Designing a minibinder for a sigma-70 family RNA polymerase sigma factor

The target was a sigma-70 family RNA polymerase sigma factor from Bacillota, possibly a single domain of it.

Target sequence: MYKGDRMREEKLKDIREKLQLYPIRTIKIEDMKLELEELELGETLKSQGYEEAVQCSPRCKNNDELIYKKNSLKARIAYYETVNKRVDNWLNLIKTLKAKEAIICIYINKMSKTQAAKRLDRCRRQIDNLVRQGEEEIYNSIYNKSENFHKVS

Starting binder sequence: MDRRDGEDRDGREEDRRNKAQAREFFRLFIRYWKRRKRQRNQSTQQQQDQQQFERLARLFQRMMKKFDFKD

In silico complex, binder last:
Amino acid sequence: MYKGDRMREEKLKDIREKLQLYPIRTIKIEDMKLELEELELGETLKSQGYEEAVQCSPRCKNNDELIYKKNSLKARIAYYETVNKRVDNWLNLIKTLKAKEAIICIYINKMSKTQAAKRLDRCRRQIDNLVRQGEEEIYNSIYNKSENFHKVS
Amino acid sequence: MDRRDGEDRDGREEDRRNKAQAREFFRLFIRYWKRRKRQRNQSTQQQQDQQQFERLARLFQRMMKKFDFKD
Repeated sequence: MYKGDRMREEKLKDIREKLQLYPIRTIKIEDMKLELEELELGETLKSQGYEEAVQCSPRCKNNDELIYKKNSLKARIAYYETVNKRVDNWLNLIKTLKAKEAIICIYINKMSKTQAAKRLDRCRRQIDNLVRQGEEEIYNSIYNKSENFHKVS
Repeated sequence: MDRRDGEDRDGREEDRRNKAQAREFFRLFIRYWKRRKRQRNQSTQQQQDQQQFERLARLFQRMMKKFDFKD
């Protein structure tokens, strides 16, 4: 349980940064998945020109480096997917539907405030308020669960 | 006292930060697109990959319009 009042703004900034970087993590995941497929294609081409002399020589380092690179990619993909899944779960913690929609428009879909305002039938100032409300609902669900027990019975 | 000066500086810092993030996304999308294009020439990619590509392409277009990047 974190003390929300002491580090509230730092925790809110962390929430906003994780939301802002969701599309970057998404493109990193997709790019790394394609890089992994390229490495697997290189293995297929190598097996067609099979190098049994490589097995007999001390040149197995290239295969070991390839295995390490593939495993590193898999681990980074899993890590970024886990972080994006955590953000997905955060969005489901937002109880106010319009606030959730505003967060998605602004952070996930990178709409301008004008585009989000038209989509949600709001003015731009209301979009700012809805985004802040969504951020606070995420914050309260993560860090202030003991303060939310009044609604749980 | 004029609070617009403080808001202008916060806006400029946020714009710089947003521009840096857009530049990083732009670079990553170009690399991803080149890889995807190469792999599509090998002709087995699924329709689900096309939907994700279209989503990322829309994000790319929105960021290009927002920040007026040439690349």

All structures and binding outcomes described here were computed rather than measured.

1. The edit I30P replaced an isoleucine in the binder's first helix that had no lasting contact with the target. It was predicted to compromise affinity, so the starting design remained the parent sequence. The mutant could not be placed reliably on the target. Proline lacks a backbone NH, and probably distorted the helix that carried most of the interface.

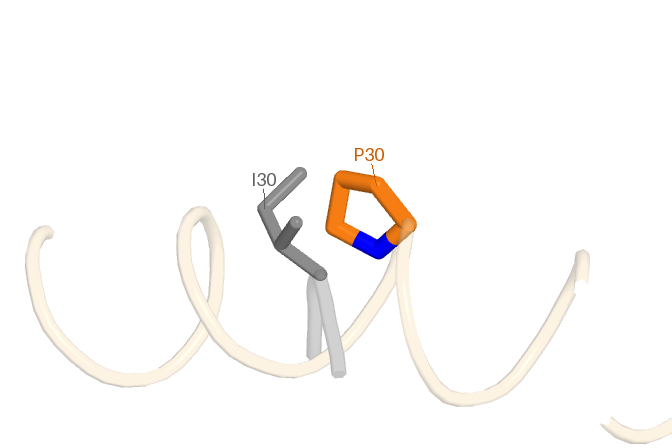
Close-up of I30P, with no target residue near enough to draw; close-ups show the old side chain in gray, the new one in orange and target residues in blue. In every panel, a dashed line is a polar contact in that particular model; a bond that most other predictions lack is treated as absent in the text.

2. Q42R changed a first-helix glutamine that only grazed target Leu41. The predicted verdict was an improved binder, and this mutant became the parent sequence. The arginine formed a salt bridge with target Glu37, suggesting that a long, positive side chain suited this acidic stretch.

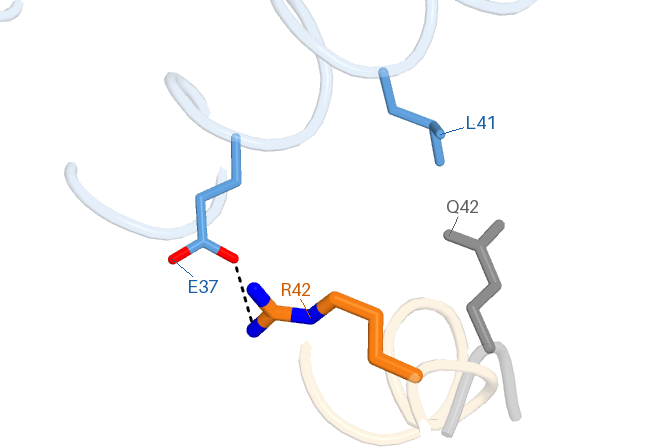
Q42R with target Glu37 and Leu41.

3. R17Y replaced a first-helix arginine that brushed target Gln20. The calculation suggested essentially unchanged binding, and the edit was not kept. The tyrosine rested against Gln20, but this peripheral contact apparently added little.

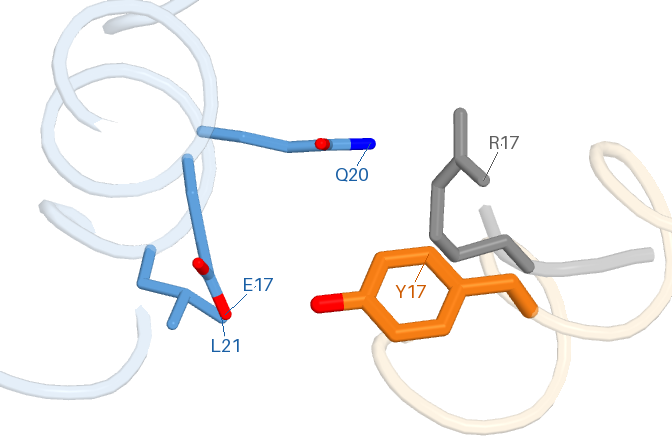
R17Y with target Glu17, Gln20 and Leu21.

4. E24F and L28V came together in the first helix. Binder Glu24 had lain against target Ile24 and paired with target Lys28, while binder Leu28 had touched target Ile27 and Lys28. The predicted outlook was strongly negative, and both edits were dropped. No dependable binding arrangement emerged. Losing the salt bridge, adding a bulky ring or introducing valine, a poor helix former, could each have contributed.

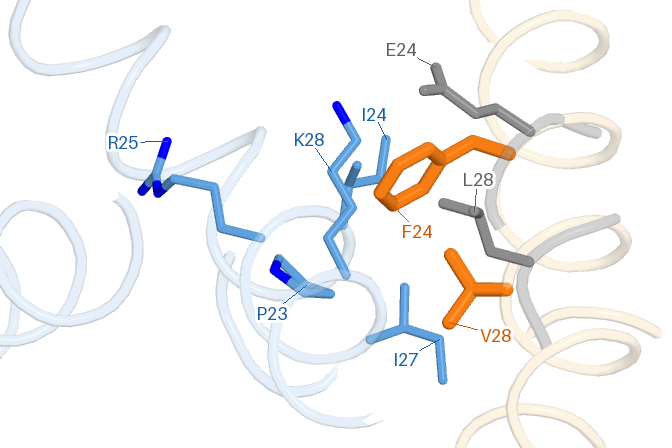
E24F and L28V, laid onto the parent's pose, with target Pro23, Ile24, Arg25, Ile27 and Lys28.

5. L28A and Q52A shortened binder Leu28, which lay against target Ile27 and Lys28, and second-helix Gln52, which lay against target Glu30. The computed effect was roughly neutral, and the parent sequence stood. Ala28 still reached Ile27, while Ala52 hardly met Glu30. Binder Gln21 lost target Ile24, but binder Phe29, Arg36 and Arg62 settled against target Ile27, Leu34 and Lys110, respectively, perhaps compensating. Lost bulk at position 28 therefore seemed an unlikely sole explanation for mutant 4.

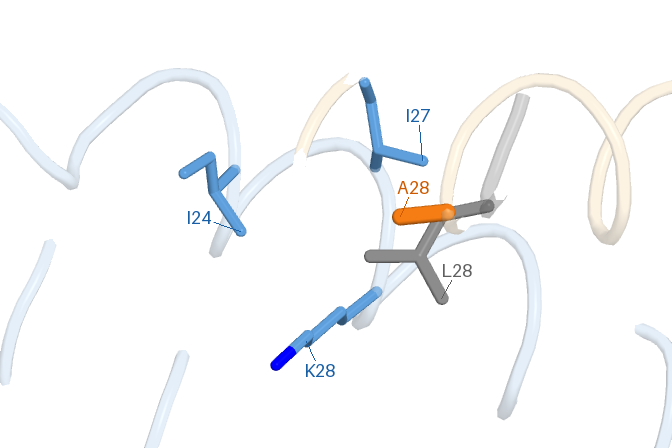
L28A with target Ile24, Ile27 and Lys28.

6. F29V replaced a first-helix phenylalanine that only skimmed target Ile27. The binder's predicted hold became far looser, and the edit was discarded. The mutant had no convincing pose on the target. So faint a contact did not explain the loss; the ring may have supported the binder's own fold, or valine may have weakened the helix.

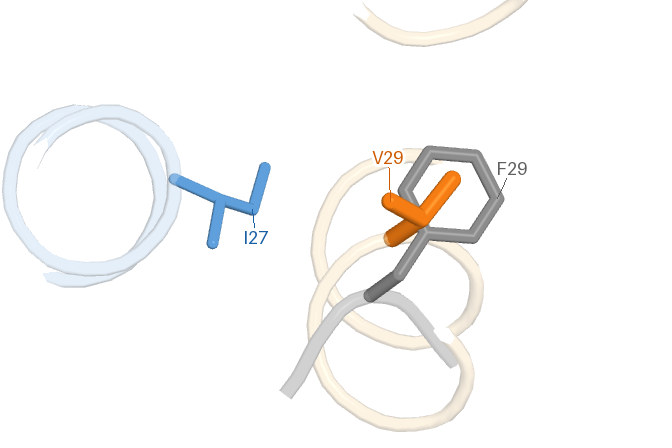
F29V with target Ile27.

7. E14R, R31E and Y32V all fell in the first helix. Binder Glu14 had grazed target Gln20, Arg31 had formed a salt bridge with target Asp31, and Tyr32 had spread over target Ile27, Glu30, Asp31 and Leu34. Together the edits were predicted to weaken affinity, and none was kept. The complex could not be modelled with confidence. An acid facing Asp31 and the loss of a broad aromatic surface were both plausible causes, but were not tested separately.

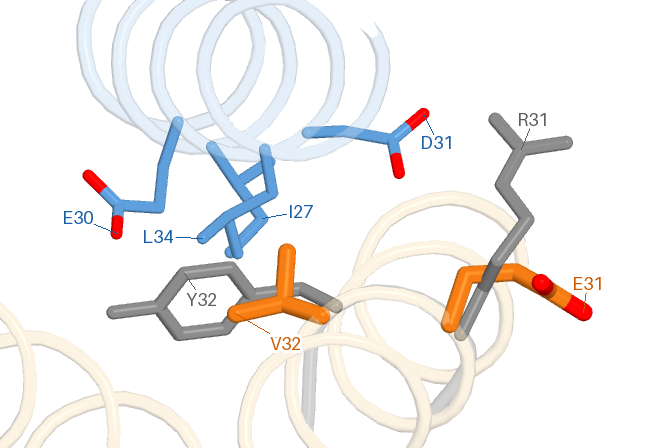
R31E and Y32V with target Ile27, Glu30, Asp31 and Leu34.

8. R38F replaced a first-helix arginine that formed a salt bridge with target Glu38. The predicted verdict was an impaired binder, and the parent sequence stayed. The phenylalanine found no stable contact, so the likely cost was a charge pair given up with nothing in return.

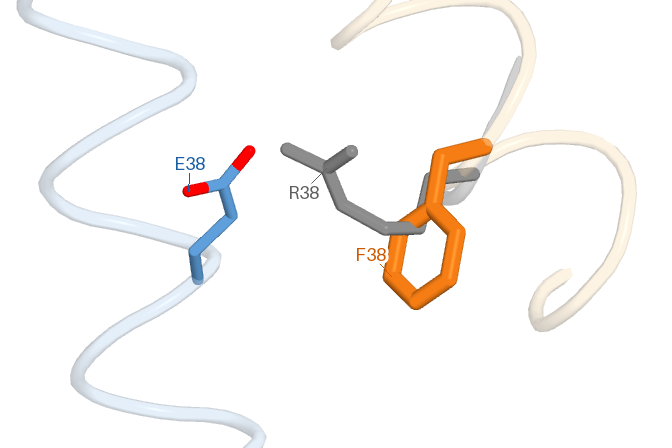
R38F with target Glu38.

9. D15Y changed an aspartate early in the first helix that made no persistent contact with the target. The calculation suggested better binding, and this mutant became the parent sequence. The tyrosine made no persistent contact either, so the interface offered no explanation; an effect on the binder's own helix was possible.

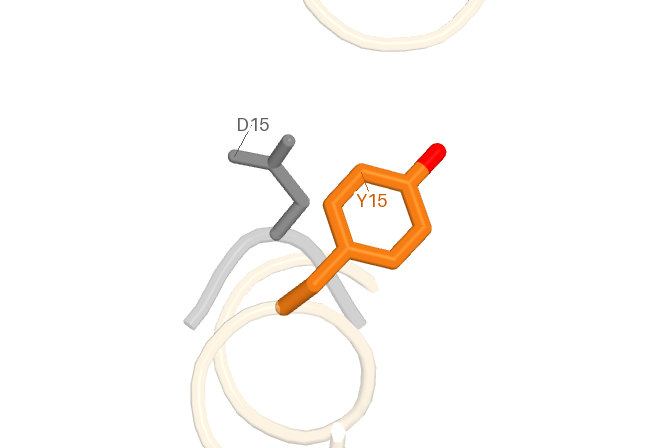
D15Y, with no target residue near enough to draw.

10. R35G removed a first-helix side chain that formed salt bridges with target Asp31, Glu35 and Glu38 and lay along target Leu34. The predicted outlook was negative, and the edit was set aside. Glycine scarcely reached Leu34. Binder Tyr32 also lost Asp31, and binder Gln39 lost its packing on Leu34 and its hydrogen bond to Glu38. The arginine probably anchored this region, and glycine's flexibility may have added to the loss.

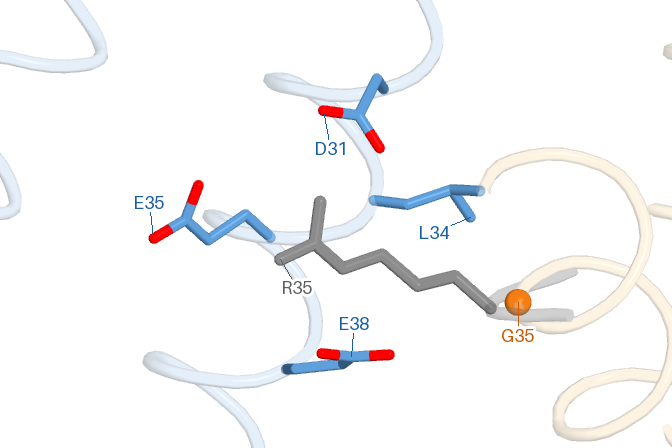
R35G with target Asp31, Leu34, Glu35 and Glu38.

11. R35H put histidine in place of the same arginine, amid target Asp31, Leu34, Glu35 and Glu38. The computed effect was highly unfavorable, and Arg35 was retained. No reliable pose was found. Histidine is shorter and mostly uncharged at neutral pH, so both edits here suggested a need for reach and positive charge. The contacts did not show why histidine fared worse than glycine.

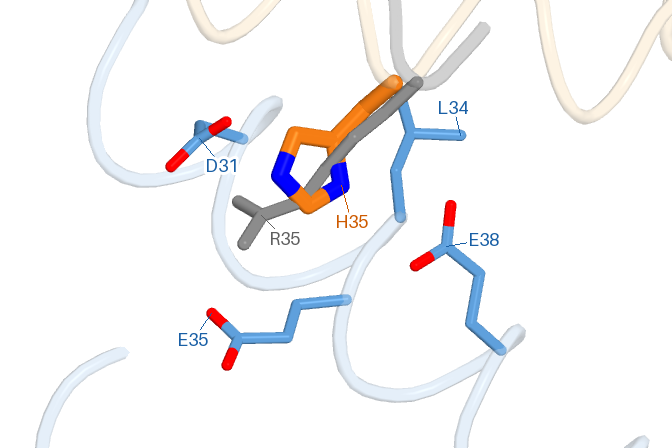
R35H with target Asp31, Leu34, Glu35 and Glu38.

12. Q21L and M64Y altered one residue in each helix. Binder Gln21 had touched target Leu21 and Ile24, whereas Met64 had no regular target contact. The predicted hold was tighter, and both edits entered the parent sequence. The new leucine lay against target Gln20 and Leu21, while Tyr64 stayed off the interface. Binder Glu24 gained packing on target Ile24, and binder Gln39 on target Glu38. Leucine plausibly suited this largely nonpolar patch, though the gain could not be assigned to either edit alone.

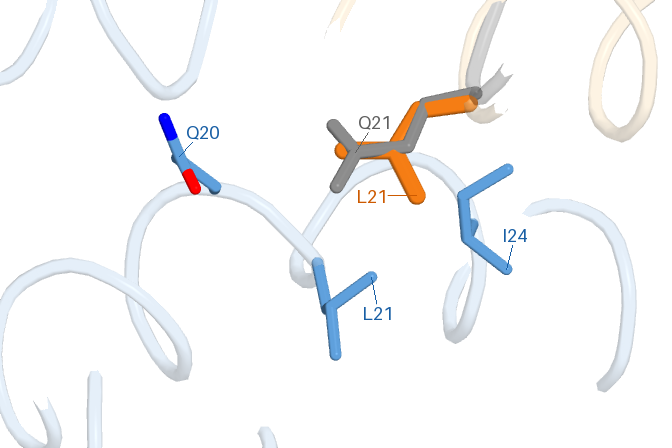
Q21L with target Gln20, Leu21 and Ile24.

13. R4E, R12E and D49R reversed charges in the binder's opening loop, first helix and second helix, respectively. None of the original residues had held a contact with the target. The combination was predicted to compromise affinity and was dropped. Arg49 met target Leu34 and formed a salt bridge with target Glu37, while the new glutamates stayed clear. These contacts did not explain the decline, but showed that an added salt bridge need not improve the overall prediction.

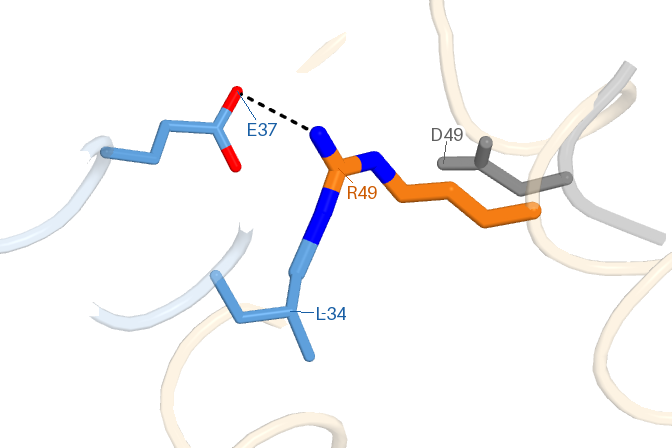
D49R with target Leu34 and Glu37.

14. R62N replaced a second-helix arginine that hydrogen-bonded to the backbone of target Asn109, touched target Met111 and sat near target Arg119. The predicted verdict was an improved binder, making this the parent sequence. Asparagine kept the backbone bond, and binder Lys66 gained one to the backbone of target Lys110, although binder Gln39 lost its bond to target Glu38. Relief of repulsion from Arg119 was the likely benefit.

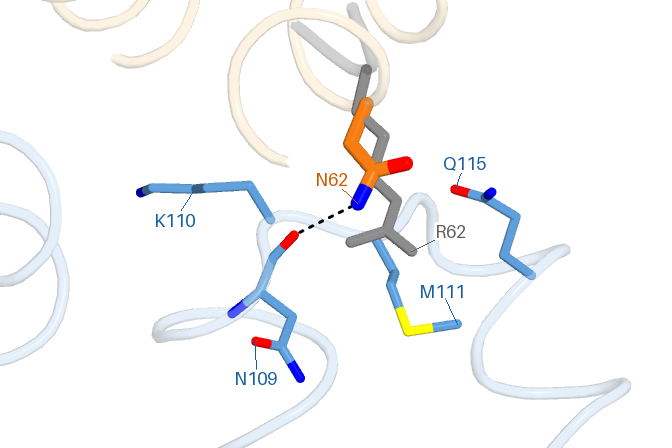
R62N with target Asn109, Lys110, Met111 and Gln115.

15. L56H changed a second-helix leucine that rested on target Ile27 and Glu30. The calculation suggested poorer binding, and leucine was kept. Histidine touched target Thr26 and Ile27. Binder Gln52 lost its hydrogen bond to Glu30, while binder Gln39 regained its bond to target Glu38. A polar ring was probably a poorer partner than leucine for Ile27.

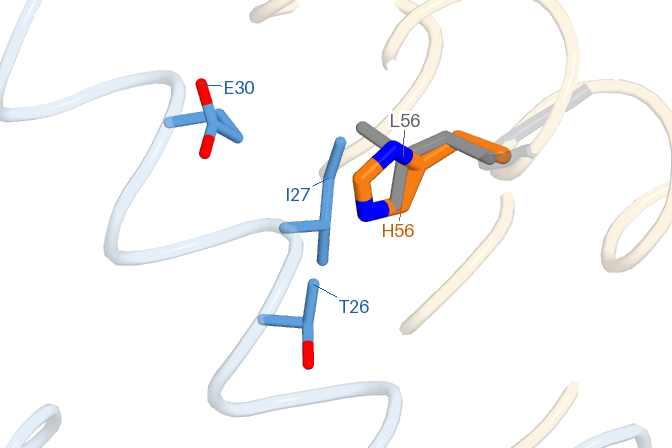
L56H with target Thr26, Ile27 and Glu30.

16. Q45V, L59I and K66Q came together. Binder Gln45, in the loop between the helices, had no settled target contact. In the second helix, Leu59 had touched target Pro23, Asn109 and Lys110, and Lys66 had bonded to the backbone of target Lys110 and Met111 while touching Ser112. The predicted outlook was positive, and all the edits were carried forward. Val45 stayed off the interface, Ile59 kept the same partners, and Gln66 kept the Lys110 bond and Ser112 contact. Binder Leu56 shifted from target Glu30 to Thr26, and binder Asn62 gained target Met111. Removing positive charge near Lys110 may have helped, but no edit was isolated.

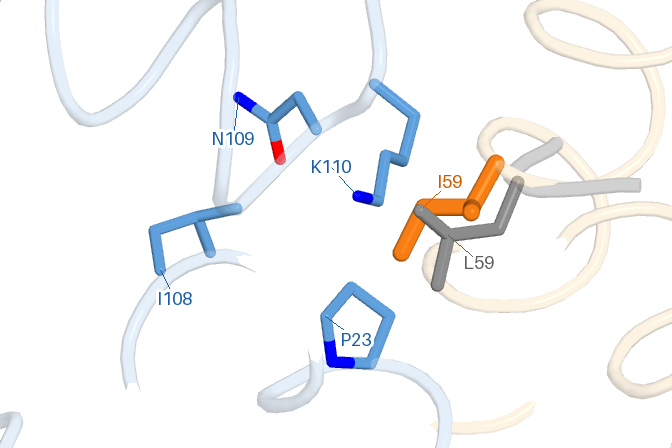
L59I with target Pro23, Ile108, Asn109 and Lys110.

Mutant 16 was the best design overall, predicted to bind far better than the start. It carried D15Y, Q21L, Q42R, Q45V, L59I, R62N, M64Y and K66Q.

Final binder sequence: MDRRDGEDRDGREEYRRNKALAREFFRLFIRYWKRRKRQRNRSTVQQQDQQQFERLARIFQNMYKQFDFKD

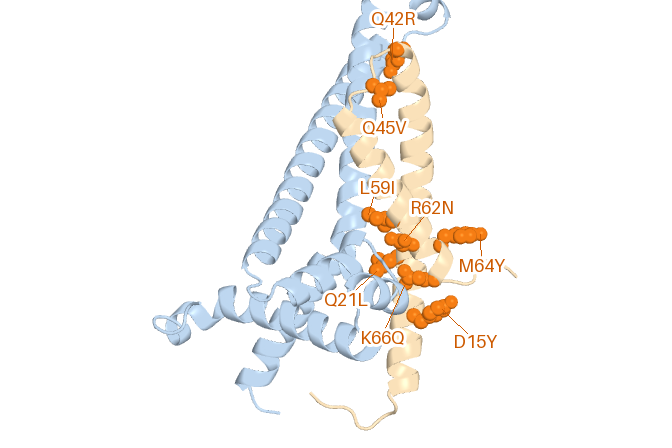
The final complex, with the target in pale blue, the binder in pale orange and side chains that differ from the start as orange spheres.

For this target, the predictions favored long, positive side chains facing the acidic stretch of Asp31, Glu35, Glu37 and Glu38. Binder Arg35 and Arg38 had the clearest support, with Arg31 also forming a salt bridge. Binder Arg42 was favored too, although in the final model it lay against target Leu41 without its earlier bridge.

Across target Leu21, Pro23, Ile24, Ile27 and Leu34, the predictions favored nonpolar or aromatic cover, supplied by binder Leu21, Phe25, Leu28, Phe29, Tyr32, Leu56 and Ile59. Of these, only Phe29 and Leu56 were changed singly, and both were preferred to their replacements, while position 28 tolerated alanine in a paired edit. Near target Asn109 to Ser112, neutral hydrogen-bonding side chains were favored at binder position 62 and, less certainly, 66.

The predictions argued against proline within the first helix, removing the arginines facing the target's acids, shrinking binder Phe29, a polar ring at binder position 56, and positive charge near target Arg119.